The target, a bacterial Novel toxin 17 domain-containing protein: MAKAECDKSRNSRKAKIKAAGLPTKGKIRYVPPSKWKPSSPLPRGSNKGYLDKFGNEWTKGPSRTQGQAFEWDVQLSTTGKKQLGWATRDGSHLNISLDGRITHK

The starting design, a minibinder of 74 residues: NEEEDEEEEREEEQLAREALARIRRVARLLQQAGQGGGEEQAALRRELLRALNYYYYLLGYLIFERERRRARAA

Predicted starting complex, target first:
Amino acid sequence: MAKAECDKSRNSRKAKIKAAGLPTKGKIRYVPPSKWKPSSPLPRGSNKGYLDKFGNEWTKGPSRTQGQAFEWDVQLSTTGKKQLGWATRDGSHLNISLDGRITHK
Amino acid sequence: NEEEDEEEEREEEQLAREALARIRRVARLLQQAGQGGGEEQAALRRELLRALNYYYYLLGYLIFERERRRARAA
Repeated sequence: MAKAECDKSRNSRKAKIKAAGLPTKGKIRYVPPSKWKPSSPLPRGSNKGYLDKFGNEWTKGPSRTQGQAFEWDVQLSTTGKKQLGWATRDGSHLNISLDGRITHK
Repeated sequence: NEEEDEEEEREEEQLAREALARIRRVARLLQQAGQGGGEEQAALRRELLRALNYYYYLLGYLIFERERRRARAA
């Protein structure tokens, strides 16, 4: 009983992330905050984007990928800059496709 | 759904192997450069830091997925 309930909760977490269109594949993936529970909405930042475990904020923007309706503009936190600043053009911002690819050039 | 998990696991393992190989490659180049110092060694140290930082980010996702899969396997 408790095991099955835990399994449902964890599956619900991934399903909710996928339902928001956040990437679960590719090189850069959305990781939910550790304290977040799927019974609650995914947490939002000051720009109404989704906050991840590292404090980055994911907002929707125009797609650079054929067949995708949008992509993710990721504003990096202080922690995110240490982890992923190397992949940015400006040191603070990434563009990520629905399948987790870095799309800016 | 079991087939999807196996595919995801293989992709994750490949991603982790590639990230680790990048770390090992740069570390080897630094070892070969020895005590030389200067701009080349500084650039290699920056490259190593980048590779380590990406791997640290990747671990955040891998921990989330391991927890999910451990719960299913039990």

The site on the target had two chemical characters. One part was rich in positive charge, with Arg13, Lys14 and Lys18 on a helix and Lys25, Lys27 and Arg29 on a loop. The other offered nonpolar surface, including Ile28, Val31, Pro32, Phe54, Leu84 and Trp86. The binder met this site mostly through the second of its two helices, which presented Tyr54, Tyr57, Tyr61 and Phe64 in a row, while Glu8 on its first helix formed a salt bridge with target Lys14.

Nothing here was measured: all structures and outcomes came from computational prediction. Each round mutated the current lead, meaning the best design up to that point, and was judged against it.

The first round made Y57I, and predicted binding was weaker. The binder's Tyr57 had rested against target Ile28, Phe54, Gln83 and Leu84 while hydrogen bonding to the backbone of Arg29. Isoleucine is shorter and has no hydroxyl, so it probably could not do both jobs. The variant could not be placed reliably on the target, however, leaving its contacts unknown.

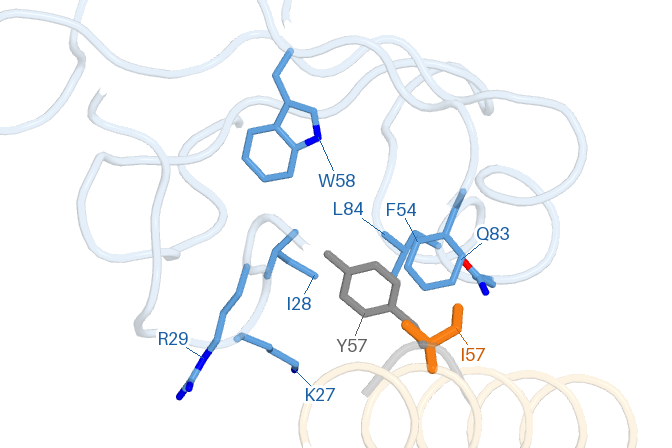
Y57I laid onto the earlier design's pose, with the old side chain in gray, the new one in orange and target residues, including Ile28, Arg29, Phe54 and Leu84, in blue. These views use one predicted model apiece and draw its polar contacts as dashes; a bond that most other predictions lack is treated as absent in the text.

E12A, on the first helix, made predicted binding much stronger. Both glutamate and alanine only grazed target Arg29, and the visible changes lay elsewhere. The binder's Glu4 and Asp5 gained salt bridges to target Lys18, Asp5 settled against target Lys14, and binder Arg22 no longer sat near the like charge of target Lys27. A smaller side chain may have let the helix seat better. This variant became the current lead.

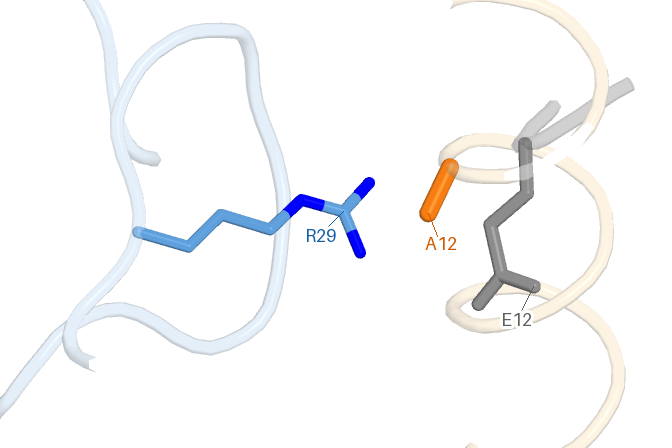
E12A beside target Arg29.

With R28Q, predicted binding was essentially unchanged. Neither arginine nor glutamine made lasting contact with the target from this first-helix position, which likely explains why removing the charge mattered little. The mutation was not kept.

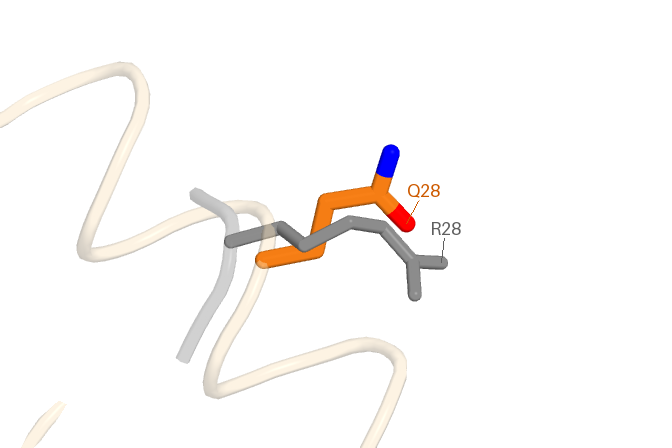
R28Q, with no target residue near enough to be drawn.

A12Q greatly reduced predicted binding. Glutamine lay against target Arg29 and hydrogen bonded to it, but the binder's Asp5 lost its packing against target Lys14, and binder Phe64 exchanged target Lys14 and Ile17 for Val31. Alanine had now outperformed two longer residues, one charged and one neutral, suggesting that small size mattered more here than an added hydrogen bond. Ala12 stayed.

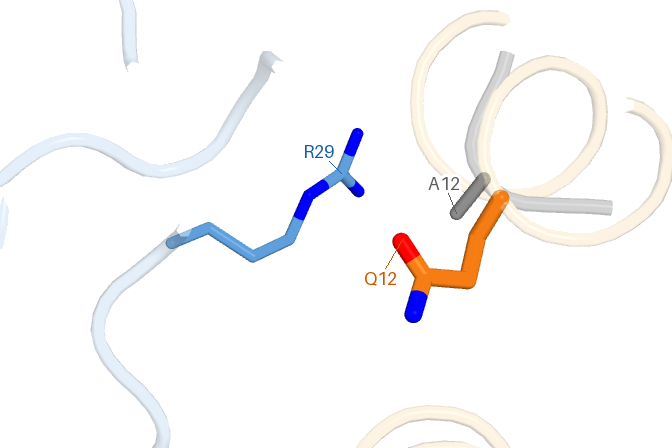
A12Q next to target Arg29.

R50Y and Y54N were made together on the second helix, and predicted binding was much weaker. Both positions still touched target Trp86, and Tyr50 removed a positive charge from near target Lys27. Asn54, though, lost the tyrosine's packing against Lys27 and its hydrogen bond to that residue's backbone. This loss was a plausible cause, although the round could not separate the two mutations.

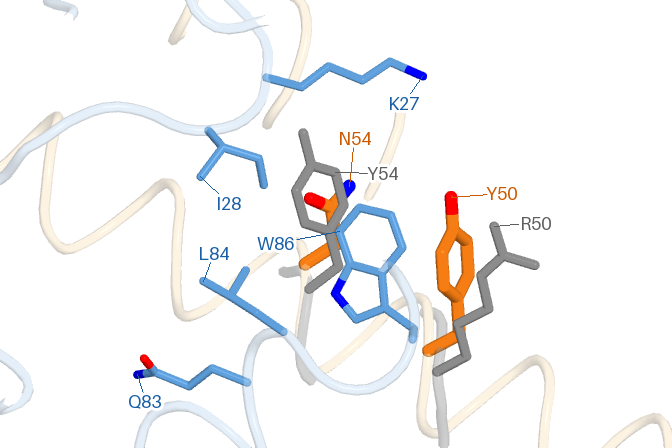
R50Y and Y54N near target Lys27, Gln83 and Trp86.

Pairing E8D with F64L sharply reduced predicted binding. The binder's Glu8 had reached target Lys14, Lys18, Thr24, Lys25 and Arg29. Aspartate, one carbon shorter, kept only the Lys14 salt bridge and a backbone hydrogen bond to Arg29. Binder Phe64 had covered target Arg13, Lys14, Ile17 and Pro32, whereas leucine touched only Lys53. Both substitutions look conservative, yet each gave up contacts, and either could have been responsible.

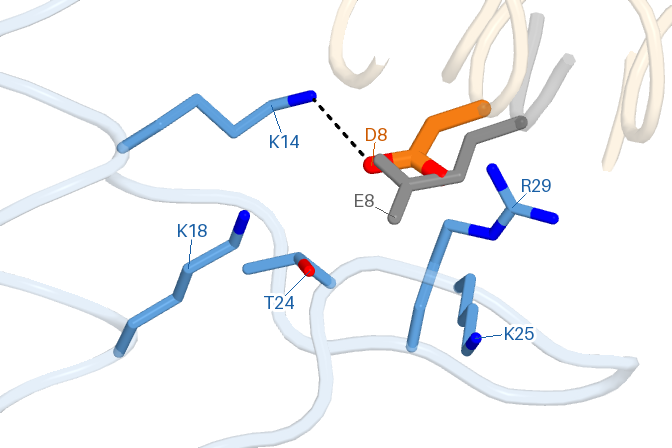
E8D among target Lys14, Lys18, Thr24, Lys25 and Arg29.

Y54L, made alone, left predicted binding far weaker. Leucine still met target Trp86 but lost both the packing and the backbone hydrogen bond at target Lys27. The binder's Tyr61 also moved its hydrogen bond from the backbone of target Thr24 to that of Lys27. Nonpolar contact with the tryptophan was apparently not enough to replace the tyrosine.

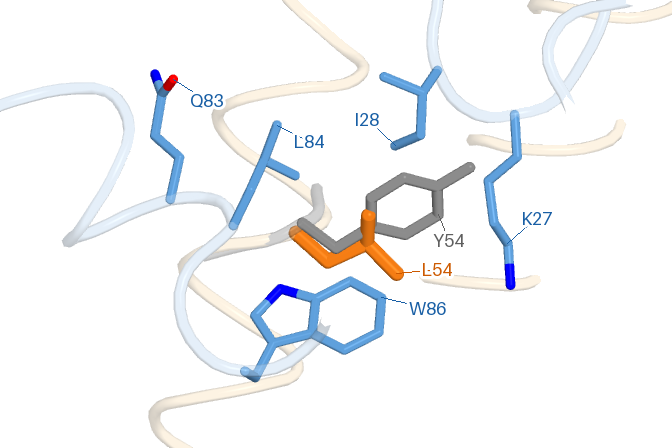
Y54L with target Lys27, Ile28, Gln83, Leu84 and Trp86.

The next round combined D5E with E8D, and predicted binding was reduced. Glu5 only brushed target Lys14 and Lys18, which Asp5 had engaged, and Asp8 again lost target Lys18, Thr24 and Lys25. Because the binder's net charge stayed the same, the result suggested that side-chain length mattered along this part of the first helix.

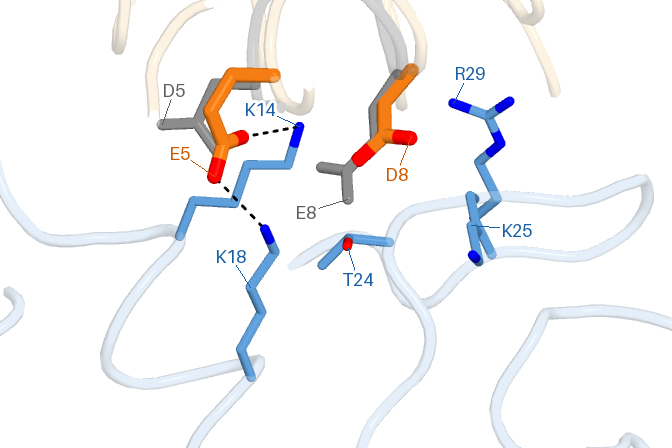
D5E and E8D facing target Lys14, Lys18, Thr24, Lys25 and Arg29.

After E65K and E67D, predicted binding was much weaker. The binder's Glu65 and Glu67 had formed salt bridges with target Lys14 and Arg13, respectively, and neither replacement held a steady contact. Binder Asp5 also lost its bridge to target Lys18. Placing a lysine beside this positive patch may have been the costlier change, but it was not tested alone.

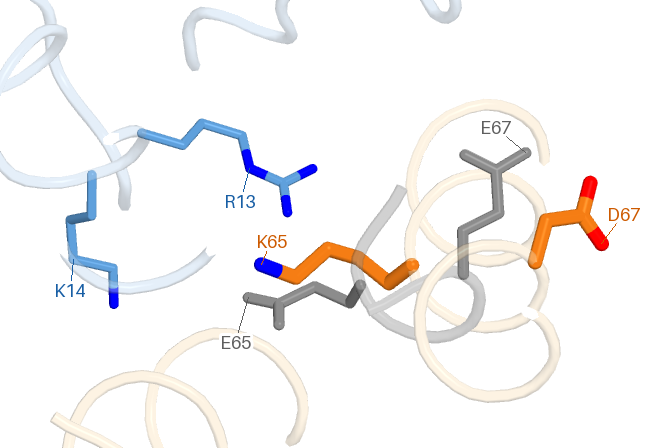
E65K and E67D near target Arg13 and Lys14.

N53Q with Y56E left predicted binding about the same. Gln53 reproduced the asparagine's hydrogen bond to the backbone of target Lys82 and its packing against Lys82 and Gln83. Binder position 56 hardly reached target Gln83 with either side chain. The current lead still carried E12A alone.

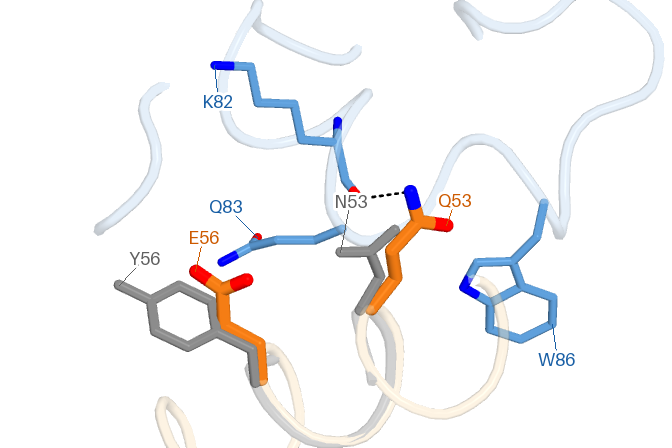
N53Q and Y56E beside target Lys82, Gln83 and Trp86.

Y56T and E67Q together produced no clear change in predicted binding. Thr56 remained at the fringe of target Gln83, and Gln67 gave up the salt bridge to target Arg13. That bridge therefore seemed dispensable, as ion pairs exposed to water often are. Neither mutation was carried forward.

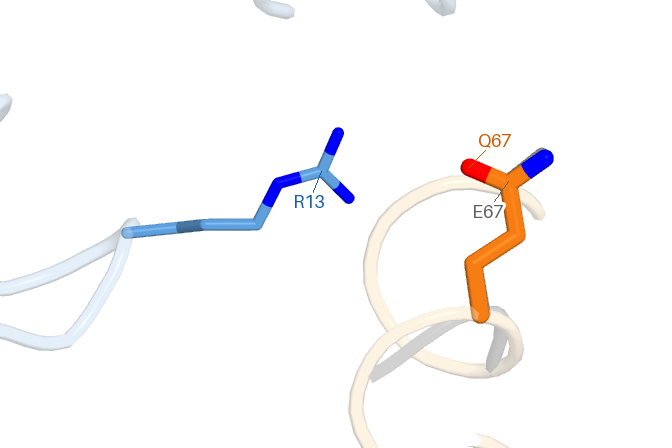
E67Q next to target Arg13.

When R50E was combined with N53G, predicted binding improved. Glu50 kept the contact with target Trp86 and removed the arginine's like-charge pairing with target Lys27. Gly53 largely let go of target Lys82 and Gln83, but binder Tyr54 gained a hydrogen bond between its backbone and that of Gln83, and binder Tyr57 added contact with target Val31. Less repulsion, a closer approach allowed by glycine, or both could explain the gain. The two mutations joined E12A in the current lead.

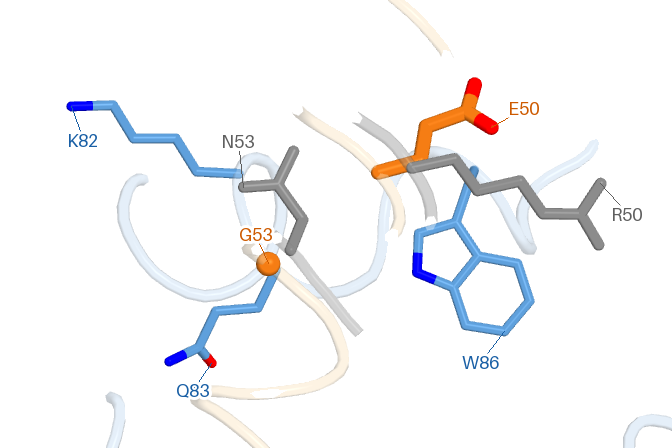
R50E and N53G with target Lys82, Gln83 and Trp86.

E67D and A74I came next, with predicted binding unchanged. In the current lead, Glu67 only skimmed target Arg13, and aspartate did likewise. Position 74, at the binder's end, had no lasting contact as alanine or isoleucine. The pair was dropped, but the tolerance of E67D here pointed further toward E65K as the cause of the earlier loss.

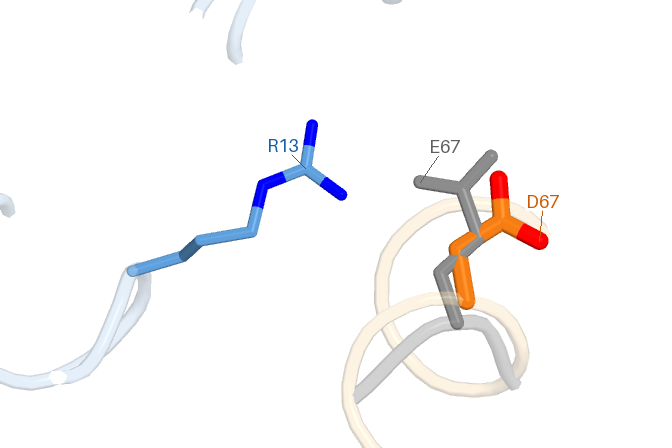
E67D beside target Arg13.

With E8H and Y61V, predicted binding stayed about level. His8 lost the salt bridges to target Lys14 and Lys18, yet it hydrogen bonded to Lys14 and, unlike aspartate, still reached target Thr24 and Lys25. Val61 kept the packing against target Arg29 and Val31 without the tyrosine's hydrogen bond to Thr24. Binder Asp5 lost contacts, while binder Glu11, Tyr54 and Phe64 gained some. Reach may thus have mattered more than charge at position 8, though the mutations could have offset each other. Neither was adopted.

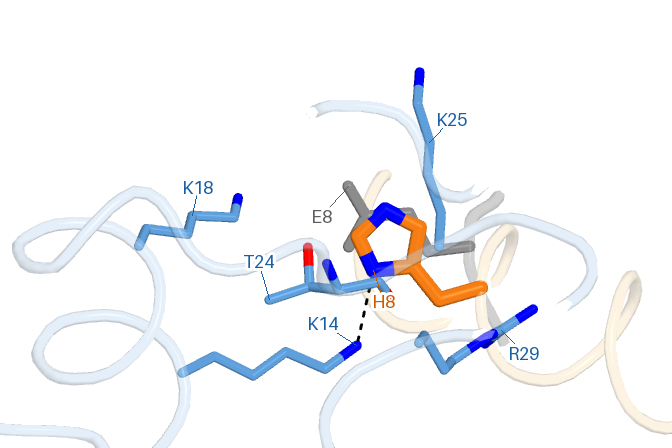
E8H among target Lys14, Lys18, Thr24, Lys25 and Arg29.

E50Q had no appreciable effect on predicted binding. Glutamine lay against target Trp86 just as glutamate had, so a negative charge seemed unnecessary there. If position 50 had contributed to the earlier gain, removing arginine was the likelier reason. The current lead kept Glu50.

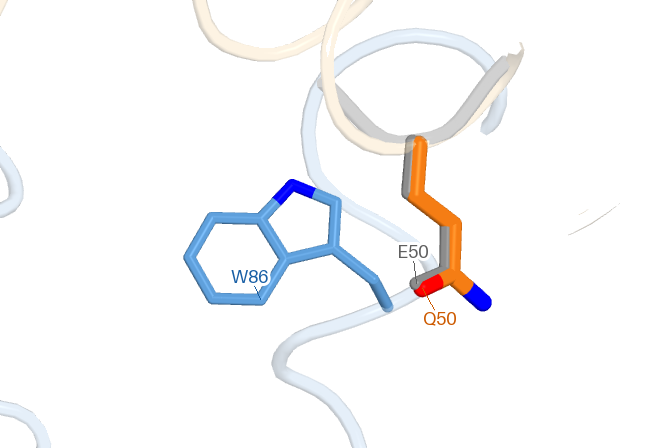
E50Q against target Trp86.

Following A71Y, near the end of the second helix, predicted binding was much the same. Alanine had lightly touched target Cys6 and Asp7, and the bulkier tyrosine found no steady partner. Binder Glu2 came near the like charge of target Asp7 without evident cost. Ala71 was retained.

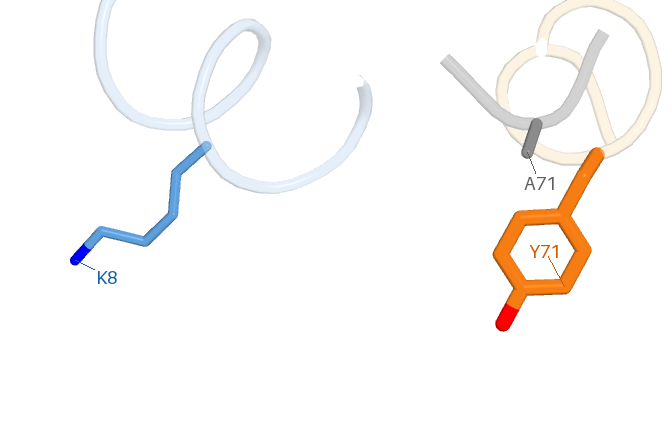
A71Y near target Lys8.

Y54E made predicted binding much weaker. Glutamate still lay against target Lys27 and Trp86 and even formed a salt bridge with Lys27, but the hydrogen bonds to the backbones of target Lys27 and Gln83 were gone. Binder Tyr61 also lost its bond to target Thr24, and binder Arg22 moved near the like charge of Lys27. With asparagine, leucine and glutamate all missing the Lys27 backbone, the position seemed to need tyrosine's ring and hydroxyl. Tyr54 stayed.

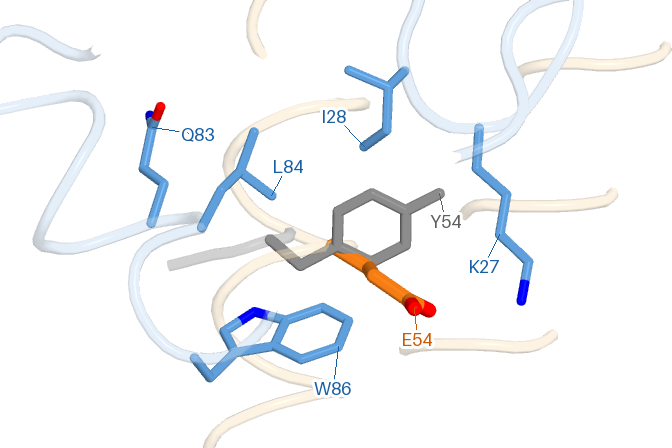
Y54E with target Lys27, Ile28, Gln83, Leu84 and Trp86.

L49Y together with A71E left predicted binding unchanged. Leu49 had only grazed target Lys82, and tyrosine made no lasting contact. Glu71 formed a salt bridge with target Arg13, and binder Tyr61 gained a hydrogen bond to target Lys14. The contacts did not explain why these additions brought no benefit, and the pair was set aside.

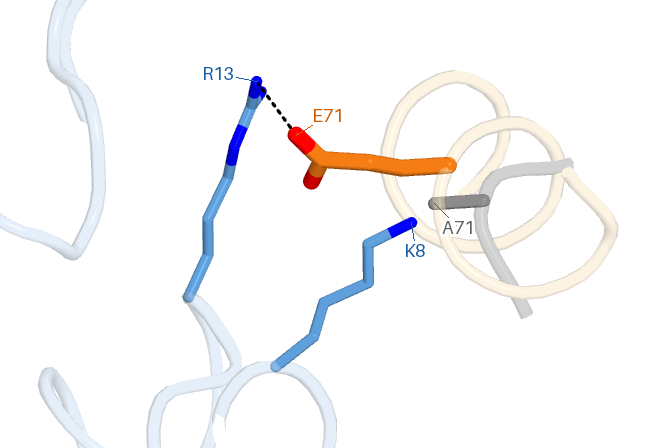
A71E near target Lys8 and Arg13.

With R68E and A74Q, predicted binding was stronger. The binder's Arg68 had pressed against the like charge of target Lys14, whereas glutamate formed a salt bridge with target Arg13 and hydrogen bonded to the Lys14 backbone. Gln74 only brushed target Lys8, so the charge reversal was the likelier cause, though it was not tested alone. Both mutations were kept.

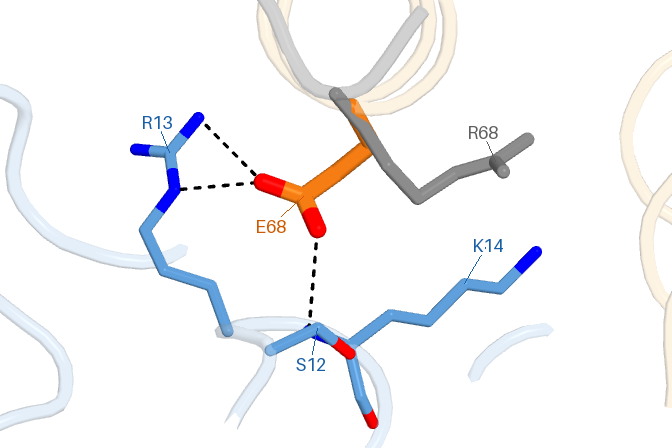
R68E beside target Ser12, Arg13 and Lys14.

The best design overall carried E12A, R50E, N53G, R68E and A74Q. Its interface was modelled with confidence, and its predicted binding was much stronger than that of the starting design.

Its sequence: NEEEDEEEEREAEQLAREALARIRRVARLLQQAGQGGGEEQAALRRELLEALGYYYYLLGYLIFEREERRARAQ

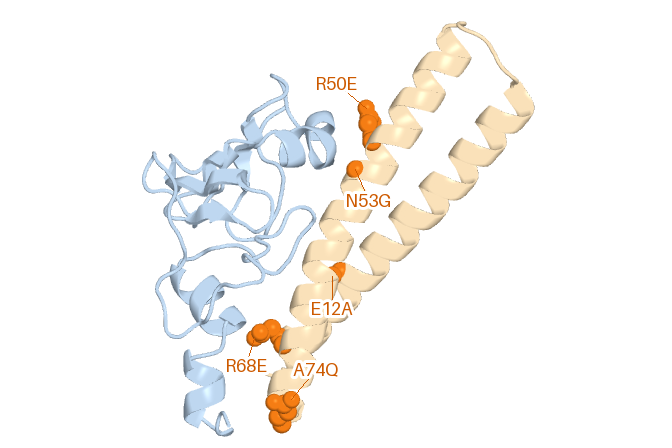
The whole final complex, with the target in pale blue, the binder in pale orange and the side chains that differ from the start as orange spheres.

The predictions favored a row of aromatic side chains flanked by acidic ones. Binder Tyr54 and Tyr57 combined packing with hydrogen bonds to the backbone of target Lys27 and Arg29, and every variant replacing either fared worse. Binder Phe64 probably mattered too, while position 61 tolerated valine alongside E8H. Around target Arg13, Lys14 and Lys18, the favored design placed acidic residues at binder positions 4, 5, 8, 65 and 68, with position 8 apparently needing enough length to reach target Thr24 and Lys25.

The predictions also favored a small residue at binder position 12 and, together with R50E, glycine at 53. They argued against longer side chains at 12, aspartate at 8 and, judging from paired mutations, positive charges at 50, 65 and 68, which faced the target's own lysines.